The target is a gamma-glutamylcyclotransferase family protein from Ancylostomatidae.

Target sequence: MFFNPSVINVSFPSIQAFSPIALWSPPLARSVASRSSTETMQVCLCMTITLPIRVFVYGTLKRGEPNANVMTETEGQHRFLGTGRTKTPFPLIVASKYNIPFVLNEPGKGYQVEGEVYEIDDVKLKVLDDLEAYPTLYWRQIESIVMENNTEISAWIYLMRKWRPDIYESATPMMSNYSSKGSHGKEYVSRYIRAKEMLDDPNYNLHADIQGGDPSDPVTKAASHAKAVEDAKNQAQCHPTKVVYHGLQ

Starting minibinder sequence: MTEEQVADLERRIRKRFRAKKAGPGYSEPALRSEHAFVTYGLYLILKPADGERMAAIADRVVEEVLAE

Modelled complex:
Amino acid sequence: MFFNPSVINVSFPSIQAFSPIALWSPPLARSVASRSSTETMQVCLCMTITLPIRVFVYGTLKRGEPNANVMTETEGQHRFLGTGRTKTPFPLIVASKYNIPFVLNEPGKGYQVEGEVYEIDDVKLKVLDDLEAYPTLYWRQIESIVMENNTEISAWIYLMRKWRPDIYESATPMMSNYSSKGSHGKEYVSRYIRAKEMLDDPNYNLHADIQGGDPSDPVTKAASHAKAVEDAKNQAQCHPTKVVYHGLQ
Amino acid sequence: MTEEQVADLERRIRKRFRAKKAGPGYSEPALRSEHAFVTYGLYLILKPADGERMAAIADRVVEEVLAE
Repeated sequence: MFFNPSVINVSFPSIQAFSPIALWSPPLARSVASRSSTETMQVCLCMTITLPIRVFVYGTLKRGEPNANVMTETEGQHRFLGTGRTKTPFPLIVASKYNIPFVLNEPGKGYQVEGEVYEIDDVKLKVLDDLEAYPTLYWRQIESIVMENNTEISAWIYLMRKWRPDIYESATPMMSNYSSKGSHGKEYVSRYIRAKEMLDDPNYNLHADIQGGDPSDPVTKAASHAKAVEDAKNQAQCHPTKVVYHGLQ
Repeated sequence: MTEEQVADLERRIRKRFRAKKAGPGYSEPALRSEHAFVTYGLYLILKPADGERMAAIADRVVEEVLAE
């Protein structure tokens, strides 16, 4: 039986700034993509049906935003499906030292978030998971998206499920649509400035800036990572991408 | 990146490694750990070509600082 990990969505390049050092030790694409389960190679006779992987992006990955090229220029396949909004309202804010847009997993609060839906393959999904440091930094889940033609579709959305209790004190007001040069006053911080500031402050921890906690606390690091990996494994069992659908079309 | 920005980041990399070497609890493994953290951050933050360039600079600078 062959299992490909489900892969995902994202909306913002800020994830590159969030990735912990461990993501950089191995070549990301080779480490993740090349690990077939040779030890678990078993003859499986079940028909595999793969549904299209859909991702909803709402931040810097949108067309015309600073990191749109991550969708179009990294490995894997992508196809733009159109614009839409989340059926359920969520908080969309710009926060952290580097003015990063993200959705908080507080359904029913905020607005129906506006964004764009792409259809992607599992190779692109892996790229996005690595960029978002899923599941330890960002989480992803399936949400209903109402497209401009009023069709409802399911798509993966990257969002935060853990954040520091006082995040709203330094964030923008909640918004329905993000633009890197929008009226929210927290303009996108250039990569040169982020690098300069990272070099100048060895005690700054971007992960803690969003999720809180003591960046030196080993219990928080180890326990949080193990929990997140277990949660992602359980989620993959509920939303498999290895099922191939052979419809009439 | 401009050449001025590259030179600025190199200066800050050197300053950071020197501070680590001069600081409490210094050891060569501690500085090499700092170098790995810095190169990771540069690659994650900068676009690929800029990140590769600055990581190579950090590789050179850490050896220069170790030799001081």

All structures and outcomes here come from comparing computed predictions, and none is measured.

What happens with tyrosine in place of Lys47, a binder loop residue that rests against the target's Arg191?

Prediction: The candidate comes out behind the starting design, which remains the parent, the design on which the next substitution is made. The tyrosine cannot be placed reliably, but a rigid ring may fit this loop less easily than a flexible lysine.

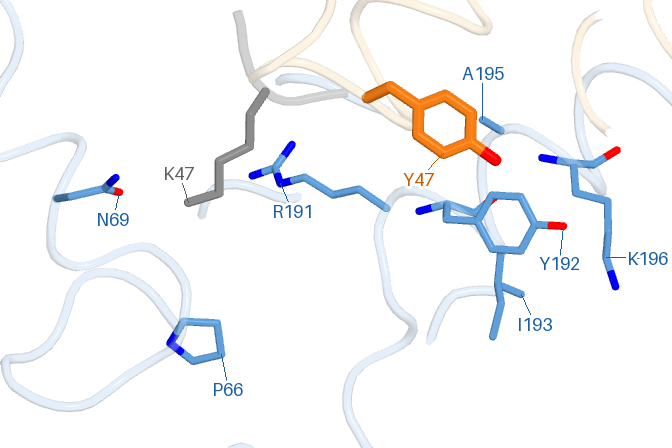
Tyrosine (orange) in place of the binder's Lys47 (gray), overlaid on the parent's pose, with target residues including Asn69, Arg191 and Tyr192 in blue. Only one of the repeated predictions is pictured each time, with dashes for its possible hydrogen bonds; a bond that most other predictions lack is treated as absent in the text.

In the binder's first helix, Asp8 forms a hydrogen bond with the target's Tyr192. What does glutamine in place of Asp8 do?

Prediction: It is predicted to strengthen binding, and Gln8 is carried forward. The glutamine only grazes Tyr192, and the binder's Arg12 stops packing against the target's Asp200. These lost contacts do not explain the gain, though they suggest that the hydrogen bond is dispensable.

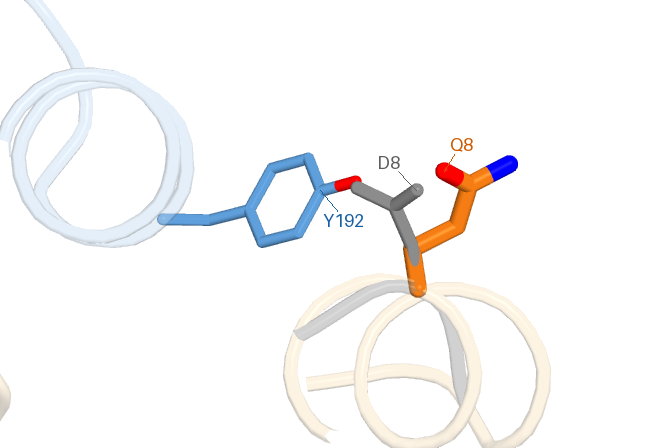
Glutamine in place of Asp8 beside the target's Tyr192, with the old binder laid onto the new pose.

In the binder's second helix, Glu34 just brushes the target's Pro202, while Leu44 nestles against the target's Leu137, Leu206 and His207. How does a candidate fare with arginine in place of Glu34 and glutamine in place of Leu44?

Prediction: It is a far poorer predicted binder, with no dependable bound arrangement. A polar amide is plausibly a bad match for two target leucines, but the charge reversal at position 34 may also contribute.

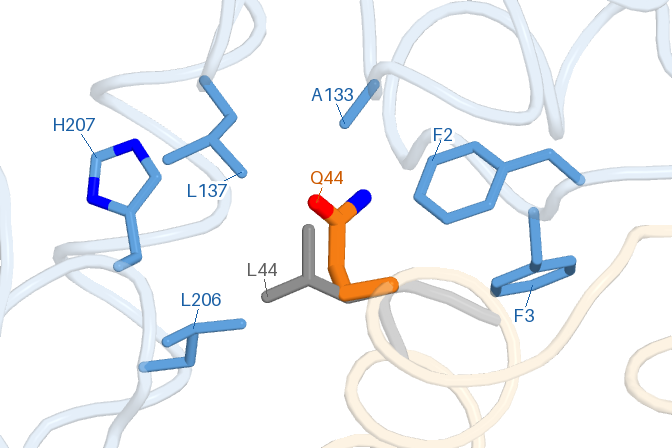
Glutamine in place of Leu44, overlaid on the parent's pose near the target's Leu137, Leu206 and His207.

The binder's Met1 makes glancing contact with the target's Tyr192, and Leu42, in its second helix, lies against the target's Met198. What follows from leucine in place of Met1 together with glutamine in place of Leu42?

Prediction: Predicted affinity is much lower, and the binder's placement becomes uncertain. Losing the nonpolar contact with Met198 seems a likelier cause than a conservative change at the chain's tip, although neither substitution is tested alone.

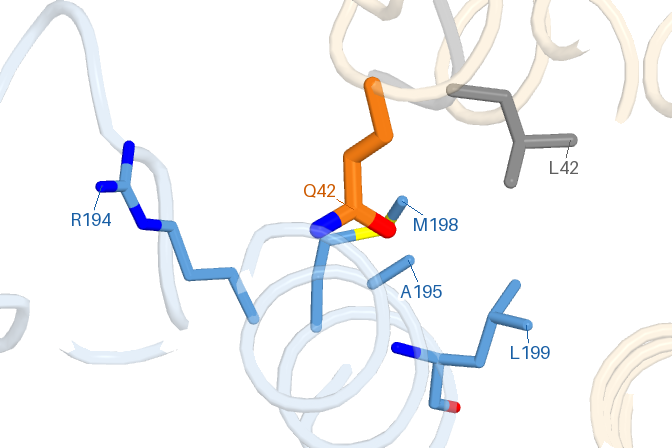
Glutamine in place of Leu42, set on the parent's pose with the target's Ala195, Met198 and Leu199.

In the current parent, Lys47 hydrogen-bonds to the target's Asn67 and Asn69 and leans on its Val70. What about phenylalanine in place of Lys47?

Prediction: The substitution is computed to be strongly unfavorable, and no trustworthy pose emerges. A phenylalanine side chain cannot make those hydrogen bonds, and its resemblance to tyrosine suggests that aromatic bulk is also a problem here.

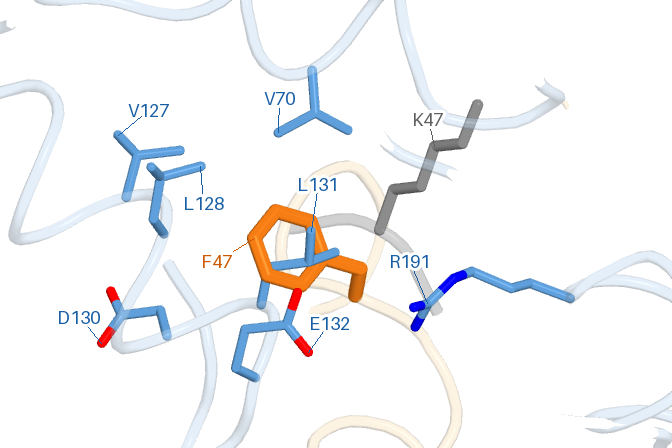
Phenylalanine in place of Lys47, superimposed on the parent's pose among the target's Val70, Leu131 and Arg191.

Phe37 in the binder's second helix touches the target's Pro218, and Leu46 in the following loop sits against the target's Arg191 and Ala195. What is the effect of leucine in place of Phe37 plus phenylalanine in place of Leu46?

Prediction: The pair comes out far behind in the prediction, with contacts too uncertain to describe. Both positions stay hydrophobic, so size or shape probably matters at one or both.

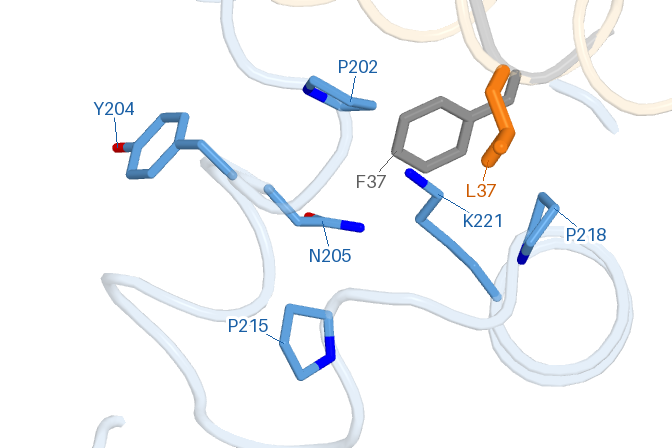
Leucine in place of Phe37, overlaid on the parent's pose near the target's Asn205, Pro218 and Lys221.

Back in the binder's first helix, Gln8 skims the target's Tyr192, whereas Leu9 fits among the target's Tyr192, Ala195, Lys196 and Leu199. How does binding respond to isoleucine in place of Gln8 and lysine in place of Leu9?

Prediction: Together they are predicted to weaken binding greatly, leaving no convincing complex. Lysine would bring a positive charge into a largely nonpolar site beside the target's Lys196. That makes it the main suspect, without clearing the isoleucine.

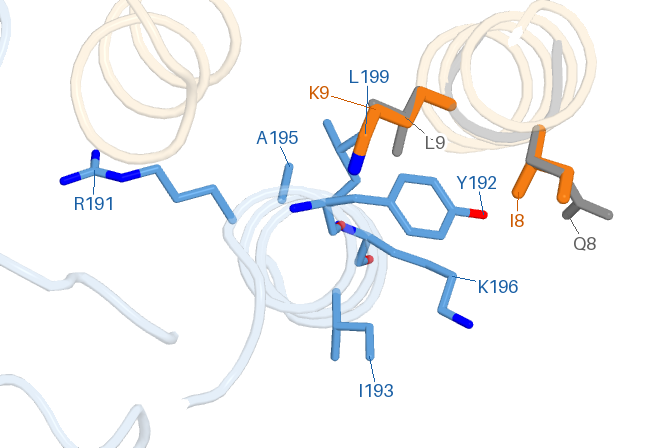
Isoleucine in place of Gln8 and lysine in place of Leu9, set on the parent's pose with the target's Tyr192, Ala195, Lys196 and Leu199.

Gly41, in the binder's second helix, hardly reaches the target's Met198. What comes of glutamine in place of Gly41?

Prediction: Predicted affinity is higher, and this candidate becomes the parent. Gln41 packs against the target's Met198 and Asn205, and hydrogen-bonds to Asn205 and the backbone of the target's Leu206. The pose shifts, and the binder's Lys47 regains contact with the target's Arg191. Glutamine seems to fill space that glycine leaves empty, its carbon chain supplying packing while its amide finds polar partners. It may also steady the helix.

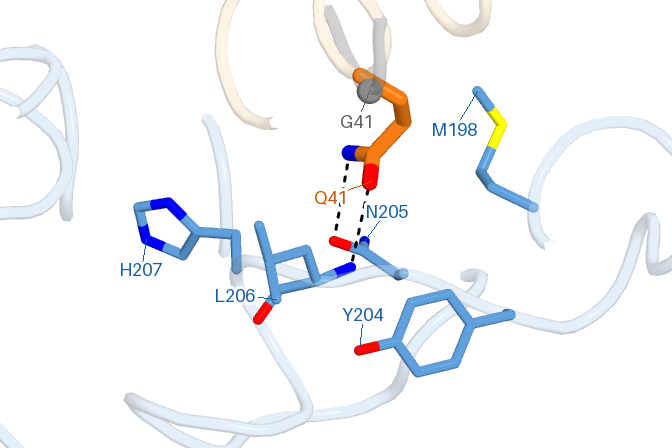
Glutamine in place of Gly41, with the target's Met198, Asn205 and Leu206.

The binder's Val38, in the second helix, lightly touches the target's Met198 and Leu199, and its Pro48, at the start of the third helix, rests on the target's Asp130 and Leu131. What happens with tryptophan in place of both Val38 and Pro48?

Prediction: The result is a much poorer predicted binder whose position is unresolved. Either large ring could crowd the interface, and removing proline could alter the turn into the third helix. These effects cannot be separated here.

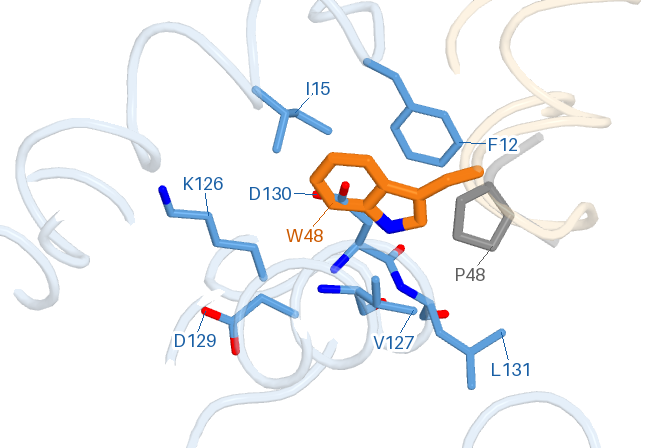
Tryptophan in place of Pro48, overlaid on the parent's pose near the target's Val127, Asp130 and Leu131.

The binder's Lys47 now hydrogen-bonds to the target's Asn67 and contacts its Val70 and Arg191, while Gly51, in the binder's third helix, has no consistent target partner. What about valine in place of Lys47 with alanine in place of Gly51?

Prediction: This candidate comes out ahead in the prediction, and both substitutions are kept. The binder shifts, with Val47 settling against the target's Leu131 and Ala51 still lacking a steady contact. A compact hydrophobic contact may repay the loss of lysine's interactions, and alanine may stabilize the helix, so the credit belongs to the pair.

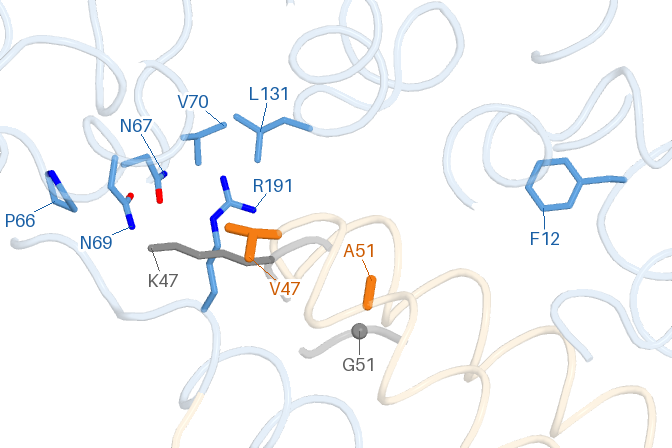
Valine in place of Lys47 and alanine in place of Gly51, with the target's Asn67, Val70, Leu131 and Arg191.

With the binder's loop now meeting the target's Leu131 through valine, what does tyrosine in place of Val47 do?

Prediction: It is predicted to weaken binding sharply, and no reliable docking remains. Aromatic rings at position 47 have now lost to both lysine and valine, which suggests that hydrophobicity helps only if the shape fits.

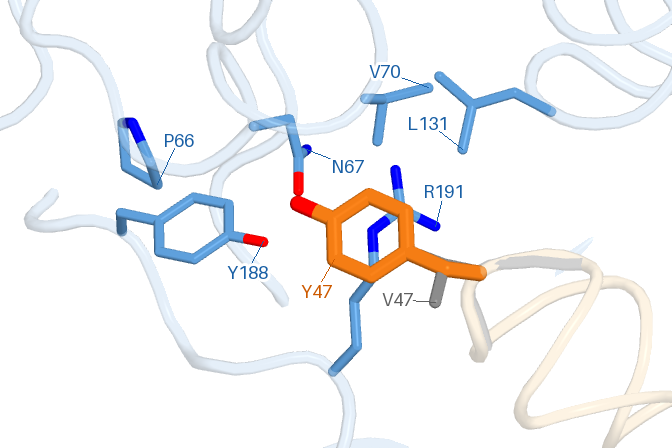
Tyrosine in place of Val47, superimposed on the parent's pose among the target's Asn67, Val70, Leu131 and Arg191.

Ile13, in the binder's first helix, lies against the target's Leu199. How does serine in place of Ile13 fare alongside tyrosine in place of Val47, the binder's contact with the target's Leu131?

Prediction: The combination is computed to be highly unfavorable, with an uncertain binding geometry. The tyrosine alone already causes a large predicted loss, so this candidate says little about the serine except that it offers no rescue.

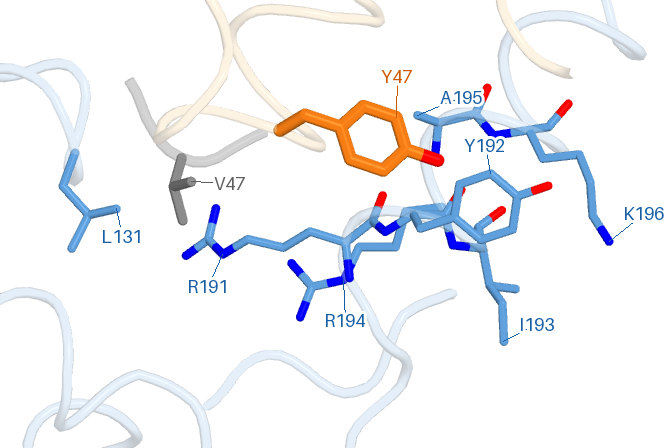
Tyrosine in place of Val47, set on the parent's pose with the target's Leu131, Arg191 and Ala195.

What, then, of serine in place of Ile13 by itself, changing only this contact with the target's Leu199?

Prediction: Predicted affinity is far lower, and the binder again lacks a credible pose. This time the effect belongs to position 13. Small, polar serine probably cannot cover Leu199 as isoleucine does, and it may also loosen the binder's own helical packing.

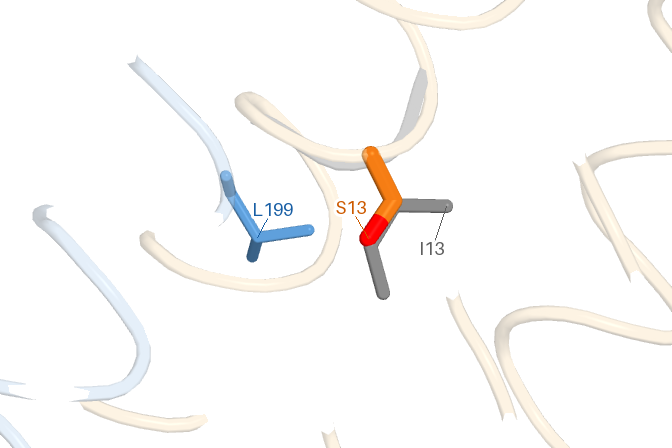
Serine in place of Ile13, overlaid on the parent's pose beside the target's Leu199.

The binder's Gln8 still only grazes the target's Tyr192. What happens with aspartate in place of Gln8, restoring the starting residue?

Prediction: Predicted binding is essentially unchanged, and the parent keeps Gln8. Asp8 recovers the hydrogen bond to Tyr192, but the pose shifts and the binder's Tyr40 loses its packing against the target's Lys221. These changes may offset each other. Glutamine's earlier advantage appears to depend on the rest of the design.

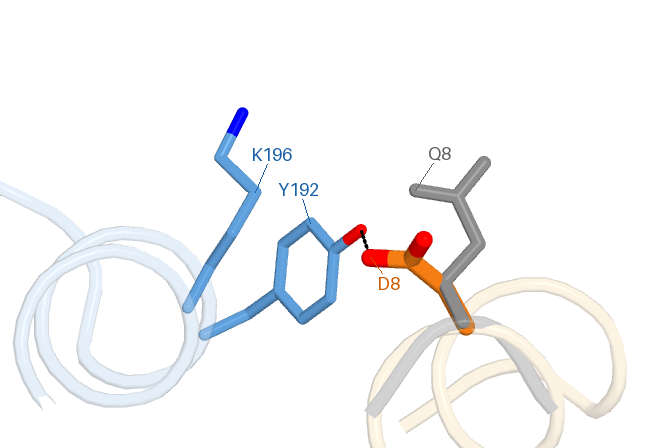
Aspartate in place of Gln8, with the target's Tyr192 and Lys196.

Tyr43, in the binder's second helix, makes no lasting contact with the target. What is the effect of arginine in place of Tyr43?

Prediction: The candidate falls far behind in the prediction and cannot be positioned with confidence. Interface contacts do not account for this. Perhaps the tyrosine supports the binder's fold in a way that a flexible, charged side chain cannot.

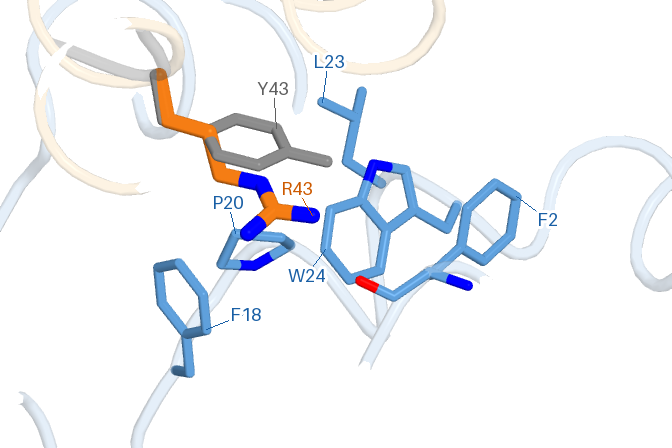
Arginine in place of Tyr43, set on the parent's pose with the target's Phe18, Pro20, Leu23 and Trp24.

In the parent's second helix, Val38 now sits against the target's Leu199. How does tyrosine in place of Val38 compare?

Prediction: It gives a far poorer predicted binder, with no well-defined complex. The space beside Leu199 may admit only a small side chain, a reading also consistent with the earlier candidate that carries tryptophan here.

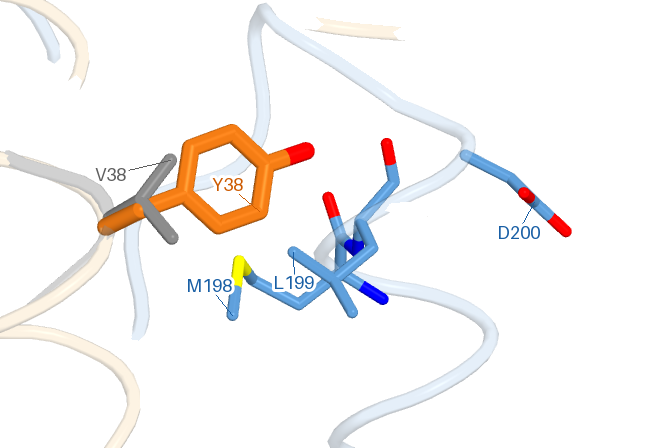
Tyrosine in place of Val38, overlaid on the parent's pose near the target's Met198, Leu199 and Asp200.

Ser33, in the binder's second helix, has no regular target partner, while its Val47 touches the target's Leu131. What follows from alanine in place of Ser33 with tyrosine in place of Val47?

Prediction: The pair is predicted to weaken binding severely, and its contacts remain unclear. Alanine generally favors helices, but any such benefit fails to make up for the tyrosine, which could explain the loss by itself.

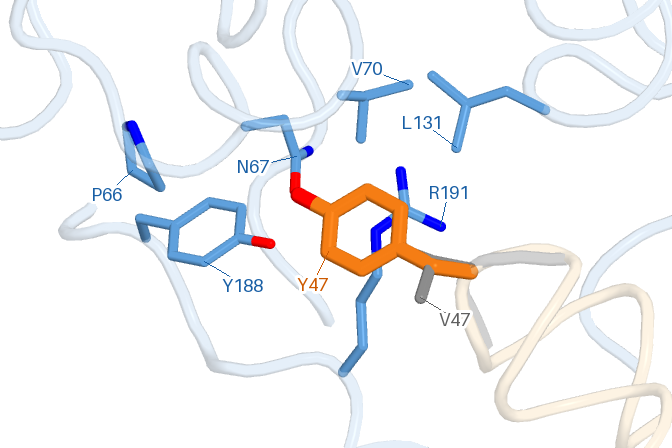
Tyrosine in place of Val47, laid onto the parent's pose with the target's Val70, Leu131, Tyr188 and Arg191.

The binder's Tyr43 has no steady hold on the target, and Asp59, in its third helix, just brushes the target's Phe3. What about tryptophan in place of Tyr43 and valine in place of Asp59?

Prediction: Predicted affinity is much lower, with no secure pose, and the parent's contacts offer little explanation. Both candidates that replace Tyr43 fare badly, hinting at a structural role, although the valine could be responsible here.

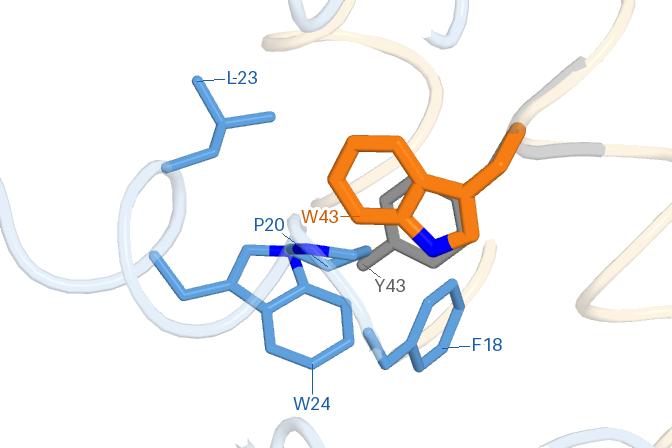
Tryptophan in place of Tyr43, superimposed on the parent's pose near the target's Phe18, Pro20, Leu23 and Trp24.

The best design overall carries glutamine in place of Asp8, glutamine in place of Gly41, valine in place of Lys47 and alanine in place of Gly51. It is a far better predicted binder than the starting design, and its interface is modelled with confidence.

Final sequence: MTEEQVAQLERRIRKRFRAKKAGPGYSEPALRSEHAFVTYQLYLILVPADAERMAAIADRVVEEVLAE

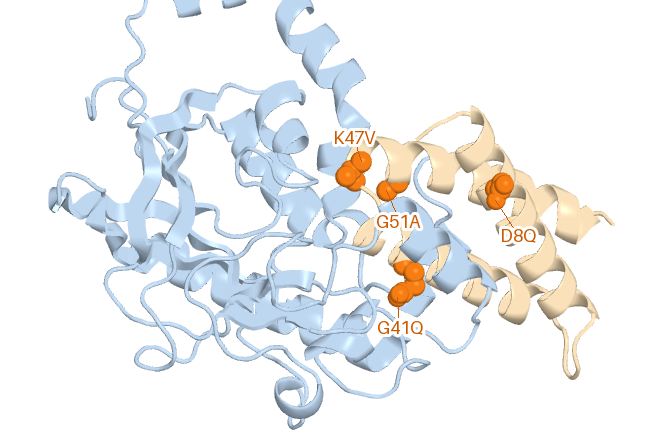
The whole final complex, with the target in pale blue, the binder in pale orange and the side chains that differ from the start as orange spheres.

For this target, the predictions favor a binder that covers the helix from Arg191 to Leu199 with aliphatic side chains. The binder's Leu9, Ile13 and Val38 gather around the target's Leu199, while its Leu42, Ile45 and Leu46 between them cover the target's Arg191, Ala195 and Met198. Single substitutions support a sizeable hydrophobic residue at position 13 and a compact one at 38. The case for leucine at 9, 42 and 46 rests on contacts and paired substitutions, as does that for the binder's Leu44 against the target's Leu137 and Leu206.

Around this core, the predictions favor glutamine at binder position 41, reaching the target's Asn205 and Leu206 backbone, and valine at 47 against the target's Leu131, accompanied by alanine at 51. The binder's Arg12 forms a salt bridge with the target's Asp200, its Arg16 hydrogen-bonds to the target backbone at Met198 and Leu199, and its Tyr40 to the target's His207, though none of these three is varied. Position 8 accepts glutamine or aspartate. The predictions argue against aromatic rings at 38 and 47, polar or charged residues in the hydrophobic face, and treating Tyr43 as free to change merely because it has no steady contact with the target.